The target is a BAR domain-containing protein from a Deltaproteobacteria bacterium.

Target sequence: MSERMKMLKEVAICADKFPKKTESLGGIATEAFGNKHKAQIKSLENIANTALKVSDVLDYIKRQTGKSEQDKRWKSKQLGERLLNEIREHLKKDRDTVCKRLNITAEENHLEVYLLLIREFVRQVVIHYEYEISKL

Starting binder sequence: MTEEEREQRRLDELLDEFFRRLKEVKEVLPEGERMRLLFRLADEIDRHTDSDPTPAEYERFYRRLMRELDRIYDEYARR

The two are predicted to dock like this:
Amino acid sequence: MSERMKMLKEVAICADKFPKKTESLGGIATEAFGNKHKAQIKSLENIANTALKVSDVLDYIKRQTGKSEQDKRWKSKQLGERLLNEIREHLKKDRDTVCKRLNITAEENHLEVYLLLIREFVRQVVIHYEYEISKL
Amino acid sequence: MTEEEREQRRLDELLDEFFRRLKEVKEVLPEGERMRLLFRLADEIDRHTDSDPTPAEYERFYRRLMRELDRIYDEYARR
Repeated sequence: MSERMKMLKEVAICADKFPKKTESLGGIATEAFGNKHKAQIKSLENIANTALKVSDVLDYIKRQTGKSEQDKRWKSKQLGERLLNEIREHLKKDRDTVCKRLNITAEENHLEVYLLLIREFVRQVVIHYEYEISKL
Repeated sequence: MTEEEREQRRLDELLDEFFRRLKEVKEVLPEGERMRLLFRLADEIDRHTDSDPTPAEYERFYRRLMRELDRIYDEYARR
């Protein structure tokens, strides 16, 4: 099994533990964005899938949160801050766990694992958002 | 189905088409230009949405963006 296949498998194992959080955040996003602001969550997904740096993802969320009025969109139930916290704290810890388990020491491979986890987490949030929106 | 429901479905389909085209354009762009495009488009979308557009204004906006995406795709895909 290739090094990349092992990495993807370990990321998938971590991702199986995301649903409780991603279901909750997806529901918050549905309340925050509704149908009117669907593009904001889809832009987050695009940025997560395109970014080569974690800071690009964090900066997008920070910008969107800073532009939001209190209790609306990215500030609704602290959605933006919750997403930042998941990335900076919990997914970072998940990255370290995966890298330790696979004896990954190169910094570029740490970054790749981190980005894979972020992309999977965001993908799940968007899936739950779209599921909840479809019920409206 | 009400007229409002038909209008909303049309707008949702338009938005889905926009993001599908955006995905295609990203694949022909150099990596540095991908992030610049995404941030610029996000800003344009936010400003337009915040202006509280009518459904017709919303449709014209996204069709304009998709024409721009088509021009970018044609420029880079023919290289």

All structures and binding outcomes here are computed predictions, not measurements.

## Step 1: Leu38Ala

Leu38, on the binder's second helix, packs against target Asn46, Ile47 and Thr50. With alanine there, the binder is predicted to bind better, and this becomes the working design. Ala38 only grazes the same three residues. A small side chain may let the helix settle more comfortably against the target, even though it makes less contact itself.

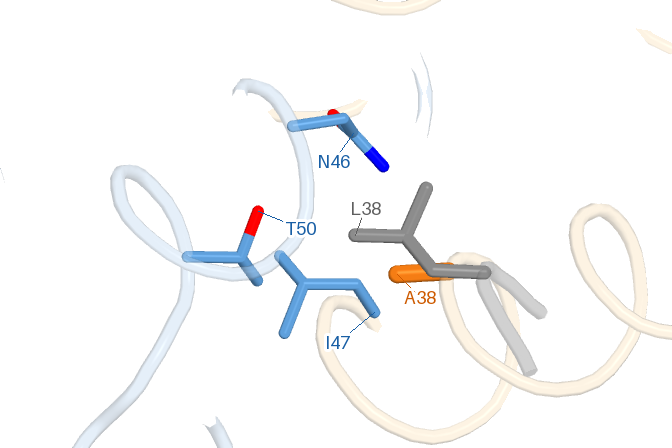
Leu38Ala beside target Asn46, Ile47 and Thr50, with the old side chain gray, the new one orange and target residues blue. These views use one predicted model apiece and draw its polar contacts as dashes; a bond that most other predictions lack is treated as absent in the text.

## Step 2: Glu3Arg + Met35Ile

Binder Glu3 has no stable target contact, while Met35, on the second helix, lies against target Ile47, Thr50, Ala51 and Asp56. The pair comes out ahead in the prediction, and both replacements are kept. Arg3 stays off the interface, and Ile35 retains Thr50 and Asp56. Compact, less flexible isoleucine may suit this patch, but its effect cannot be separated from the charge reversal at position 3.

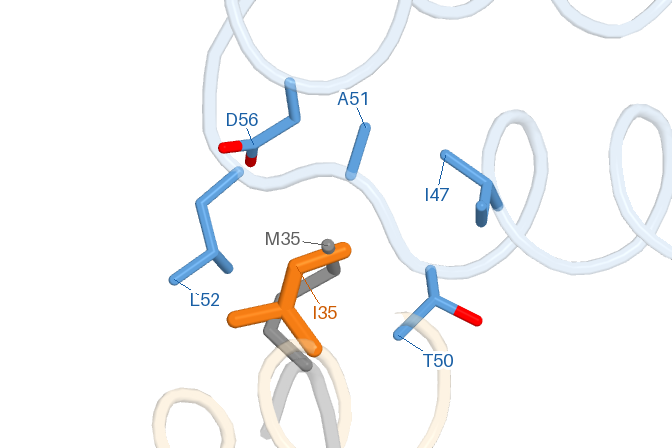
Met35Ile with target Ile47, Thr50, Ala51, Leu52 and Asp56.

## Step 3: Lys26Leu + Ile45Leu

Lys26, on the binder's first helix, hydrogen-bonds to target Asn46 and Thr50; Ile45, on the second, brushes target Ala39 and Ser43. The variant scores level with the working design and is set aside. Leu26 cannot form those bonds and makes only slight contact, while Leu45 packs on Ala39. Either the changes offset each other or neither matters much.

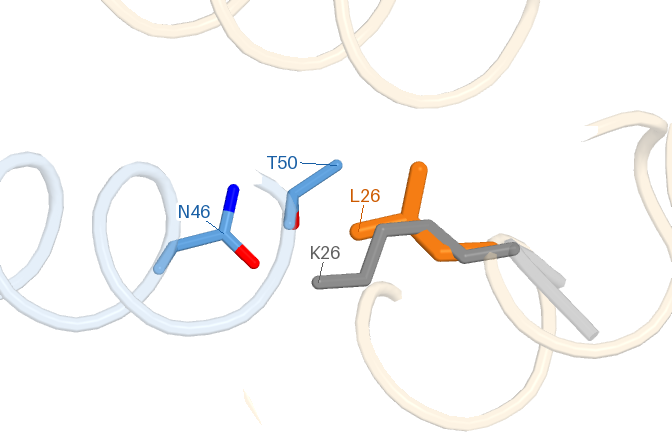
Lys26Leu beside target Asn46 and Thr50.

## Step 4: Lys26Leu + Ile72Leu

Binder Lys26, bonded to target Asn46 and Thr50, is replaced again, now with Ile72, a third-helix residue outside the interface. Predicted binding is essentially unchanged, so the working design stands. Leu26 again loses the hydrogen bonds, and Leu72 gains no contact. Two such results suggest that the lysine's bonds contribute little overall.

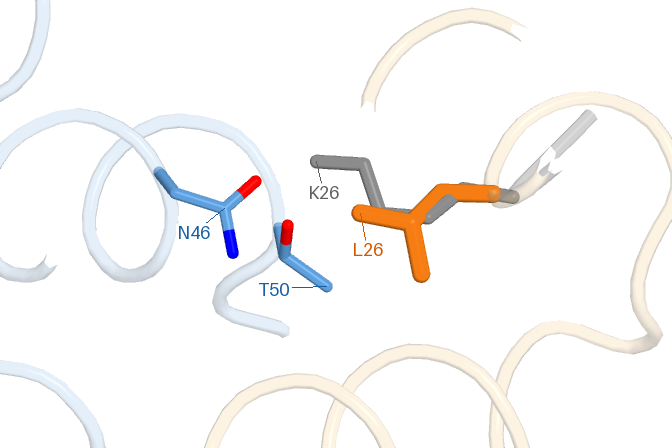
Lys26Leu with target Asn46 and Thr50.

## Step 5: Pro55Ala + Tyr62Met

Both positions are on the binder's third helix, where Pro55 has no lasting target contact and Tyr62 grazes target Ala39. The calculation neither favors nor disfavors the pair, and it is not kept. Neither new residue engages the target, consistent with this helix serving mainly as scaffold.

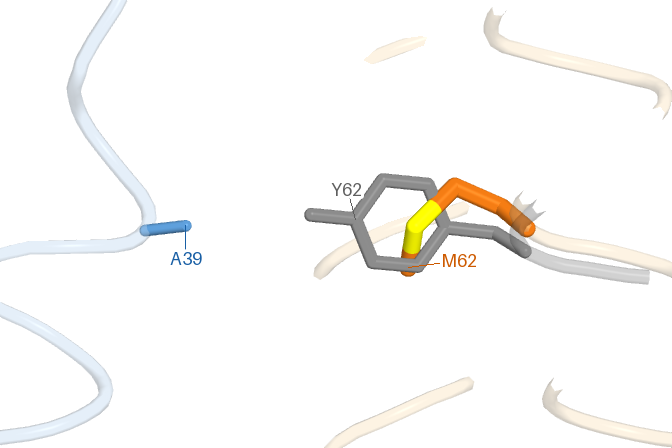
Tyr62Met near target Ala39.

## Step 6: Ile35Pro + Phe39Leu

Binder Ile35 rests on target Thr50 and Asp56, and Phe39, one turn along, covers target Ile47, Asp56 and Tyr60. This variant is predicted to bind far worse and is dropped. Pro35 touches Thr50 and Leu52, Leu39 keeps only Ile47, and binder Lys26 loses its hydrogen bonds. Proline lacks the backbone NH that a helix needs, and leucine lacks the broad aromatic face, so either could be responsible.

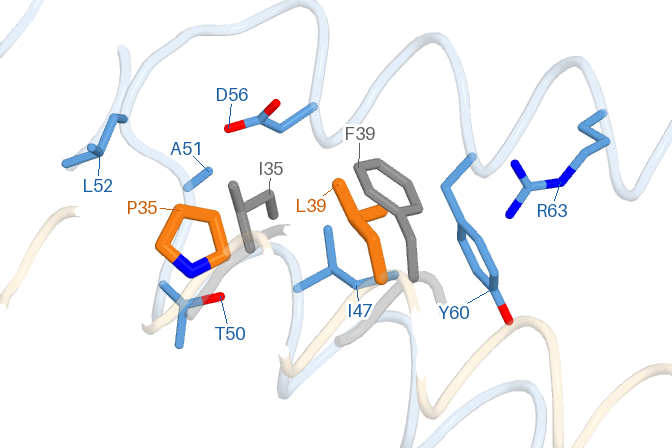
Ile35Pro + Phe39Leu with target Ile47, Thr50, Leu52, Asp56 and Tyr60 among the residues drawn.

## Step 7: Lys26Asn + Glu31Arg

Binder Lys26 bonds to target Asn46 and Thr50, and Glu31, early in the second helix, leans on target Leu52. The calculation favors the pair, which joins the working design. Asn26 keeps the bond to Asn46, Arg31 still packs on Leu52, and binder Arg34 regains contact with Thr50. A short amide may make the bond with less loss of flexibility than lysine, although neither replacement is tested alone.

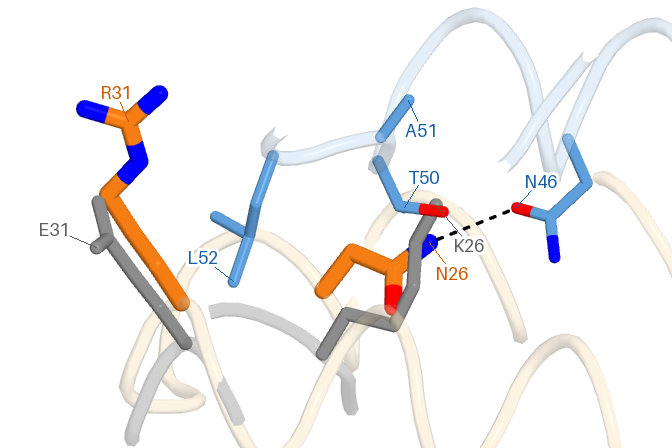
Lys26Asn + Glu31Arg with target Asn46, Thr50, Ala51 and Leu52.

## Step 8: Ala38Asn

Binder Ala38 sits lightly against target Asn46, Ile47 and Thr50. Asparagine scores far below the working design, so alanine stays. Asn38 gains a hydrogen bond to Asn46, but binder Ile35 loses Thr50. As with the original leucine, the larger side chain probably crowds this site, and one new bond does not repay the cost of enclosing a polar group.

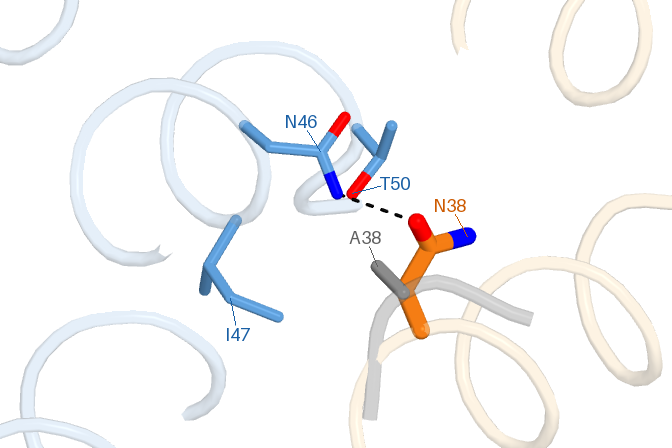
Ala38Asn beside target Asn46, Ile47 and Thr50.

## Step 9: Leu15Ser + Ala38Met

Leu15, on the binder's first helix, packs against target Lys38 and Ala39, while binder Ala38 skims target Asn46, Ile47 and Thr50. The pair comes out far behind in the prediction and is discarded. Ser15 loses its contacts. Met38 packs on Asn46 and Ile47, but binder Phe19, Leu22 and Arg34 each lose a partner. This fits crowding at position 38, though removing the leucine may also be costly.

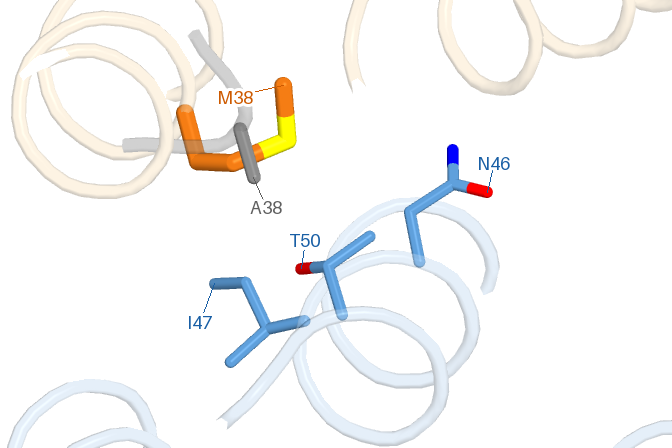
Ala38Met beside target Asn46, Ile47 and Thr50.

## Step 10: Ile35Arg + Ala42Tyr

On the binder's second helix, Ile35 now contacts target Thr50, Leu52 and Asp56, and Ala42 lies just within reach of target Ser43, Ile47 and Tyr60. The calculation strongly disfavors the pair, and it is not kept. Arg35 forms a salt bridge with Asp56 but approaches the positively charged target Lys53. Tyr42 packs on Ile47, Tyr60 and target Arg63, also hydrogen-bonding to the arginine, while binder Phe39 loses Ile47. Repulsion, crowding or both may outweigh the new bonds.

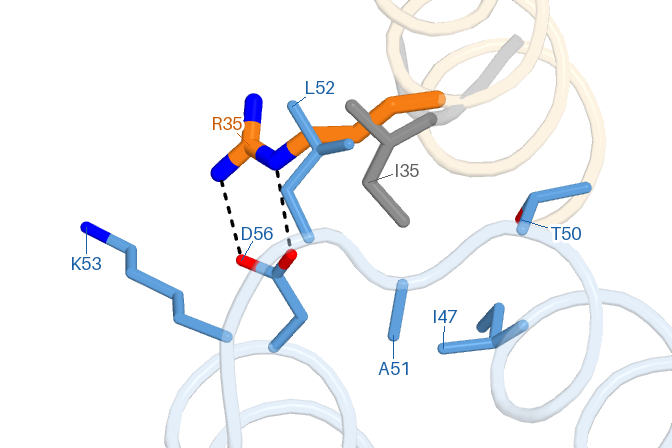
Ile35Arg with target Thr50, Leu52, Lys53 and Asp56 among the residues drawn.

## Step 11: Leu22Pro

Leu22, within the binder's first helix, packs on target Asn46. With proline, the binder is predicted to bind worse, so leucine remains. Pro22 still touches Asn46, but binder Asn26 loses its hydrogen bond to that residue. The likely cause is distortion of the helix.

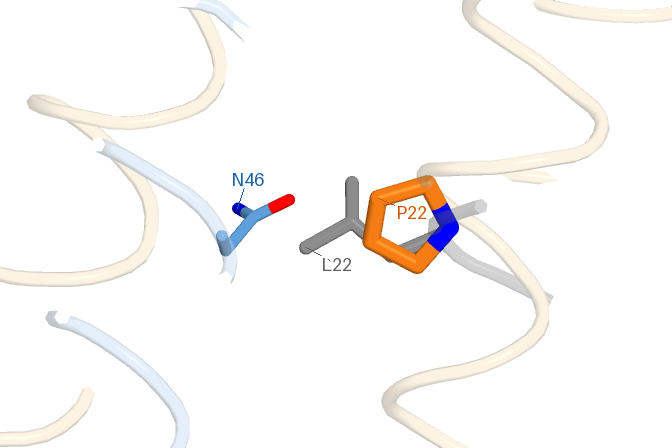
Leu22Pro beside target Asn46.

## Step 12: Leu22Ala + Arg31Lys

Binder Leu22 contacts target Asn46, and binder Arg31 contacts target Leu52. The variant comes out about even in the prediction, leaving the working design in place. Lys31 preserves both the charge and the packing. Ala22 loses its contact, but binder Phe19 and Ala38 now pack on Asn46. The leucine seems dispensable, which supports a backbone explanation for the proline result.

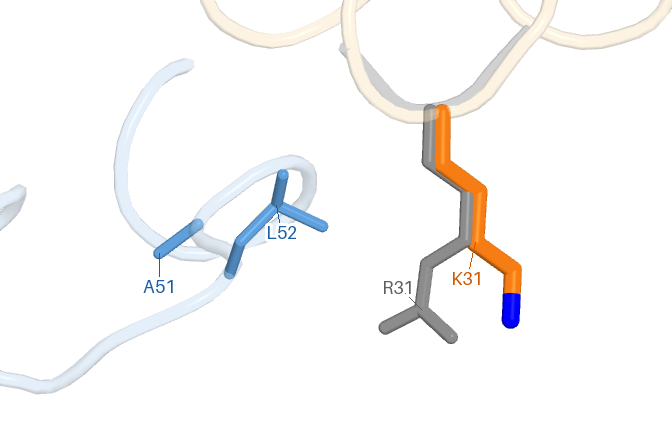
Arg31Lys beside target Ala51 and Leu52.

## Step 13: Phe19Ala + Arg31Leu

Phe19, on the binder's first helix, lies across target Lys42 and Ser43, while binder Arg31 rests on target Leu52. The pair scores far below the working design and is dropped. Leu31 keeps its contact, but Ala19 has none, and binder Leu15, Asp16 and Leu22 each lose an interaction. The ring probably anchors this helix, although the lost charge at position 31 could contribute.

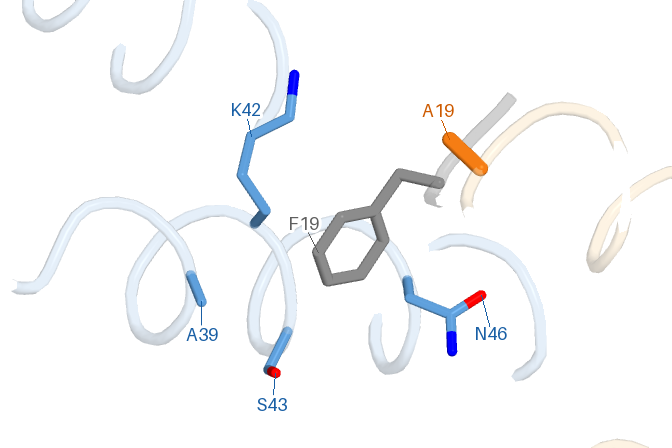
Phe19Ala with target Ala39, Lys42, Ser43 and Asn46.

## Step 14: Ile35Met + Tyr62Phe

Binder Ile35 packs against target Thr50, Leu52 and Asp56, and binder Tyr62 only brushes target Ala39. This combination is disfavored by the calculation and set aside. Phe62 makes no steady contact, Met35 misses Leu52, and binder Phe39 loses target Ile47 and Asp56. Together with step 2, this suggests a preference for isoleucine over methionine, though neither comparison isolates it.

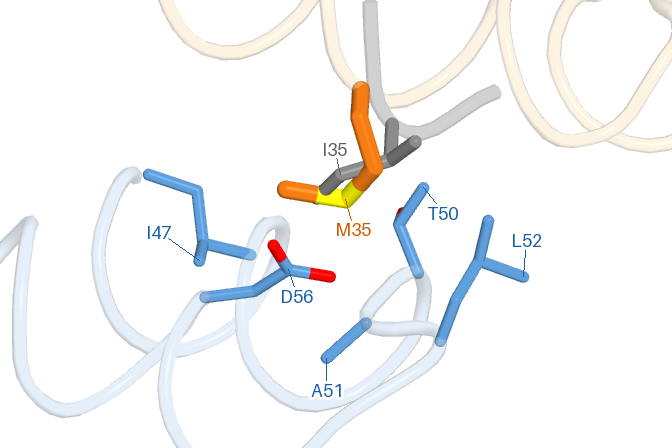
Ile35Met with target Ile47, Thr50, Ala51, Leu52 and Asp56.

## Step 15: Ile45Pro + Asp46Glu

Binder Ile45 grazes target Ala39 and Ser43. Its neighbor Asp46 hydrogen-bonds to target Gln40 and Gln64 and forms a salt bridge with target Lys67. The variant is predicted to bind much worse and is not carried forward. Pro45 has no stable contact, Glu46 keeps only Gln40, and binder Asp50 loses its salt bridge to target Arg73. A bent helix, an overlong acid or both could disrupt this polar network.

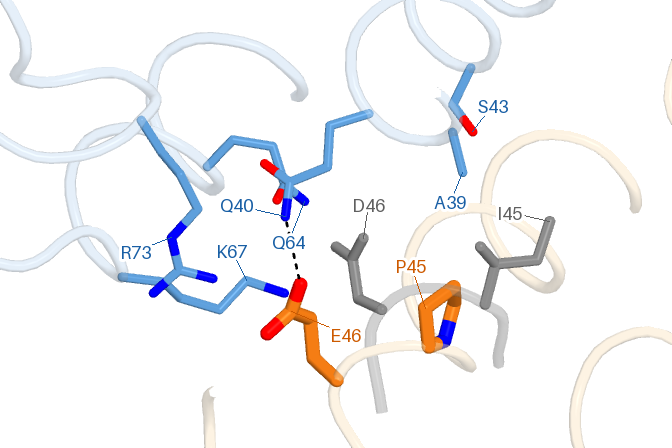
Ile45Pro + Asp46Glu with target Ala39, Gln40, Ser43, Gln64, Lys67 and Arg73.

## Step 16: Leu22Tyr + Asp46Ser

Binder Leu22 touches target Asn46, while binder Asp46 links target Gln40, Gln64 and Lys67. In the prediction the pair falls far behind, and it is discarded. Tyr22 adds a hydrogen bond to Asn46, but Ser46 holds only Gln64. Losing the aspartate's charge and reach is a plausible cause, though tyrosine's bulk may also interfere.

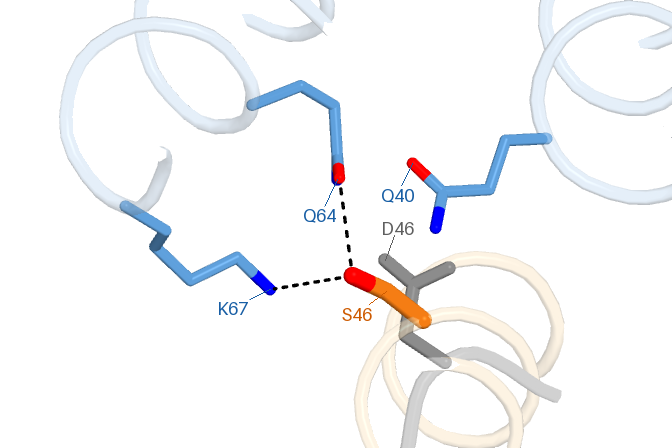
Asp46Ser with target Gln40, Gln64 and Lys67.

## What the predictions favor

The best design is the one from step 7, carrying Glu3Arg + Lys26Asn + Glu31Arg + Met35Ile + Leu38Ala. It is predicted to bind far better than the starting binder, with a confidently modelled interface.

Final binder sequence: MTREEREQRRLDELLDEFFRRLKEVNEVLPRGERIRLAFRLADEIDRHTDSDPTPAEYERFYRRLMRELDRIYDEYARR

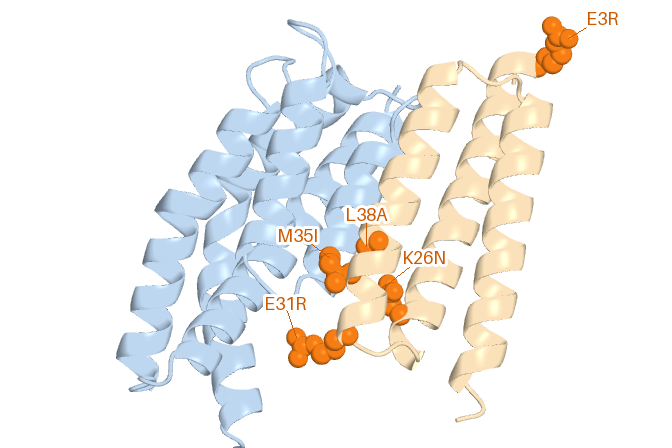
The final complex, with the target pale blue, the binder pale orange and the side chains that differ from the start as orange spheres.

The binder's first two helices carry the interface. The predictions favor nonpolar side chains at its core: Leu15 against target Lys38 and Ala39, Phe19 against target Lys42 and Ser43, Ile35 against target Thr50, Leu52 and Asp56, and Phe39 against target Ile47, Asp56, Tyr60 and Arg63. Evidence for these comes from paired replacements. The clearest single preference is for a small residue at binder position 38, where alanine beats both leucine and asparagine.

Around this core, the favored design meets the target's positive charges with aspartates. Binder Asp12 and Asp16 pair with target Lys38, Asp50 with target Arg73, and Asp52 with target Lys36, though none is tested by replacement. Binder Asp46 appears well sized to join target Gln40, Gln64 and Lys67. Asparagine at binder position 26 and arginine at 31 are favored together, while position 22 and the third helix tolerate some change.

The predictions argue against prolines within the contacting helices, bulk at binder position 38 and possibly 42, and perhaps a positive charge at 35 near target Lys53. An added hydrogen bond or salt bridge is not enough when the surrounding packing suffers.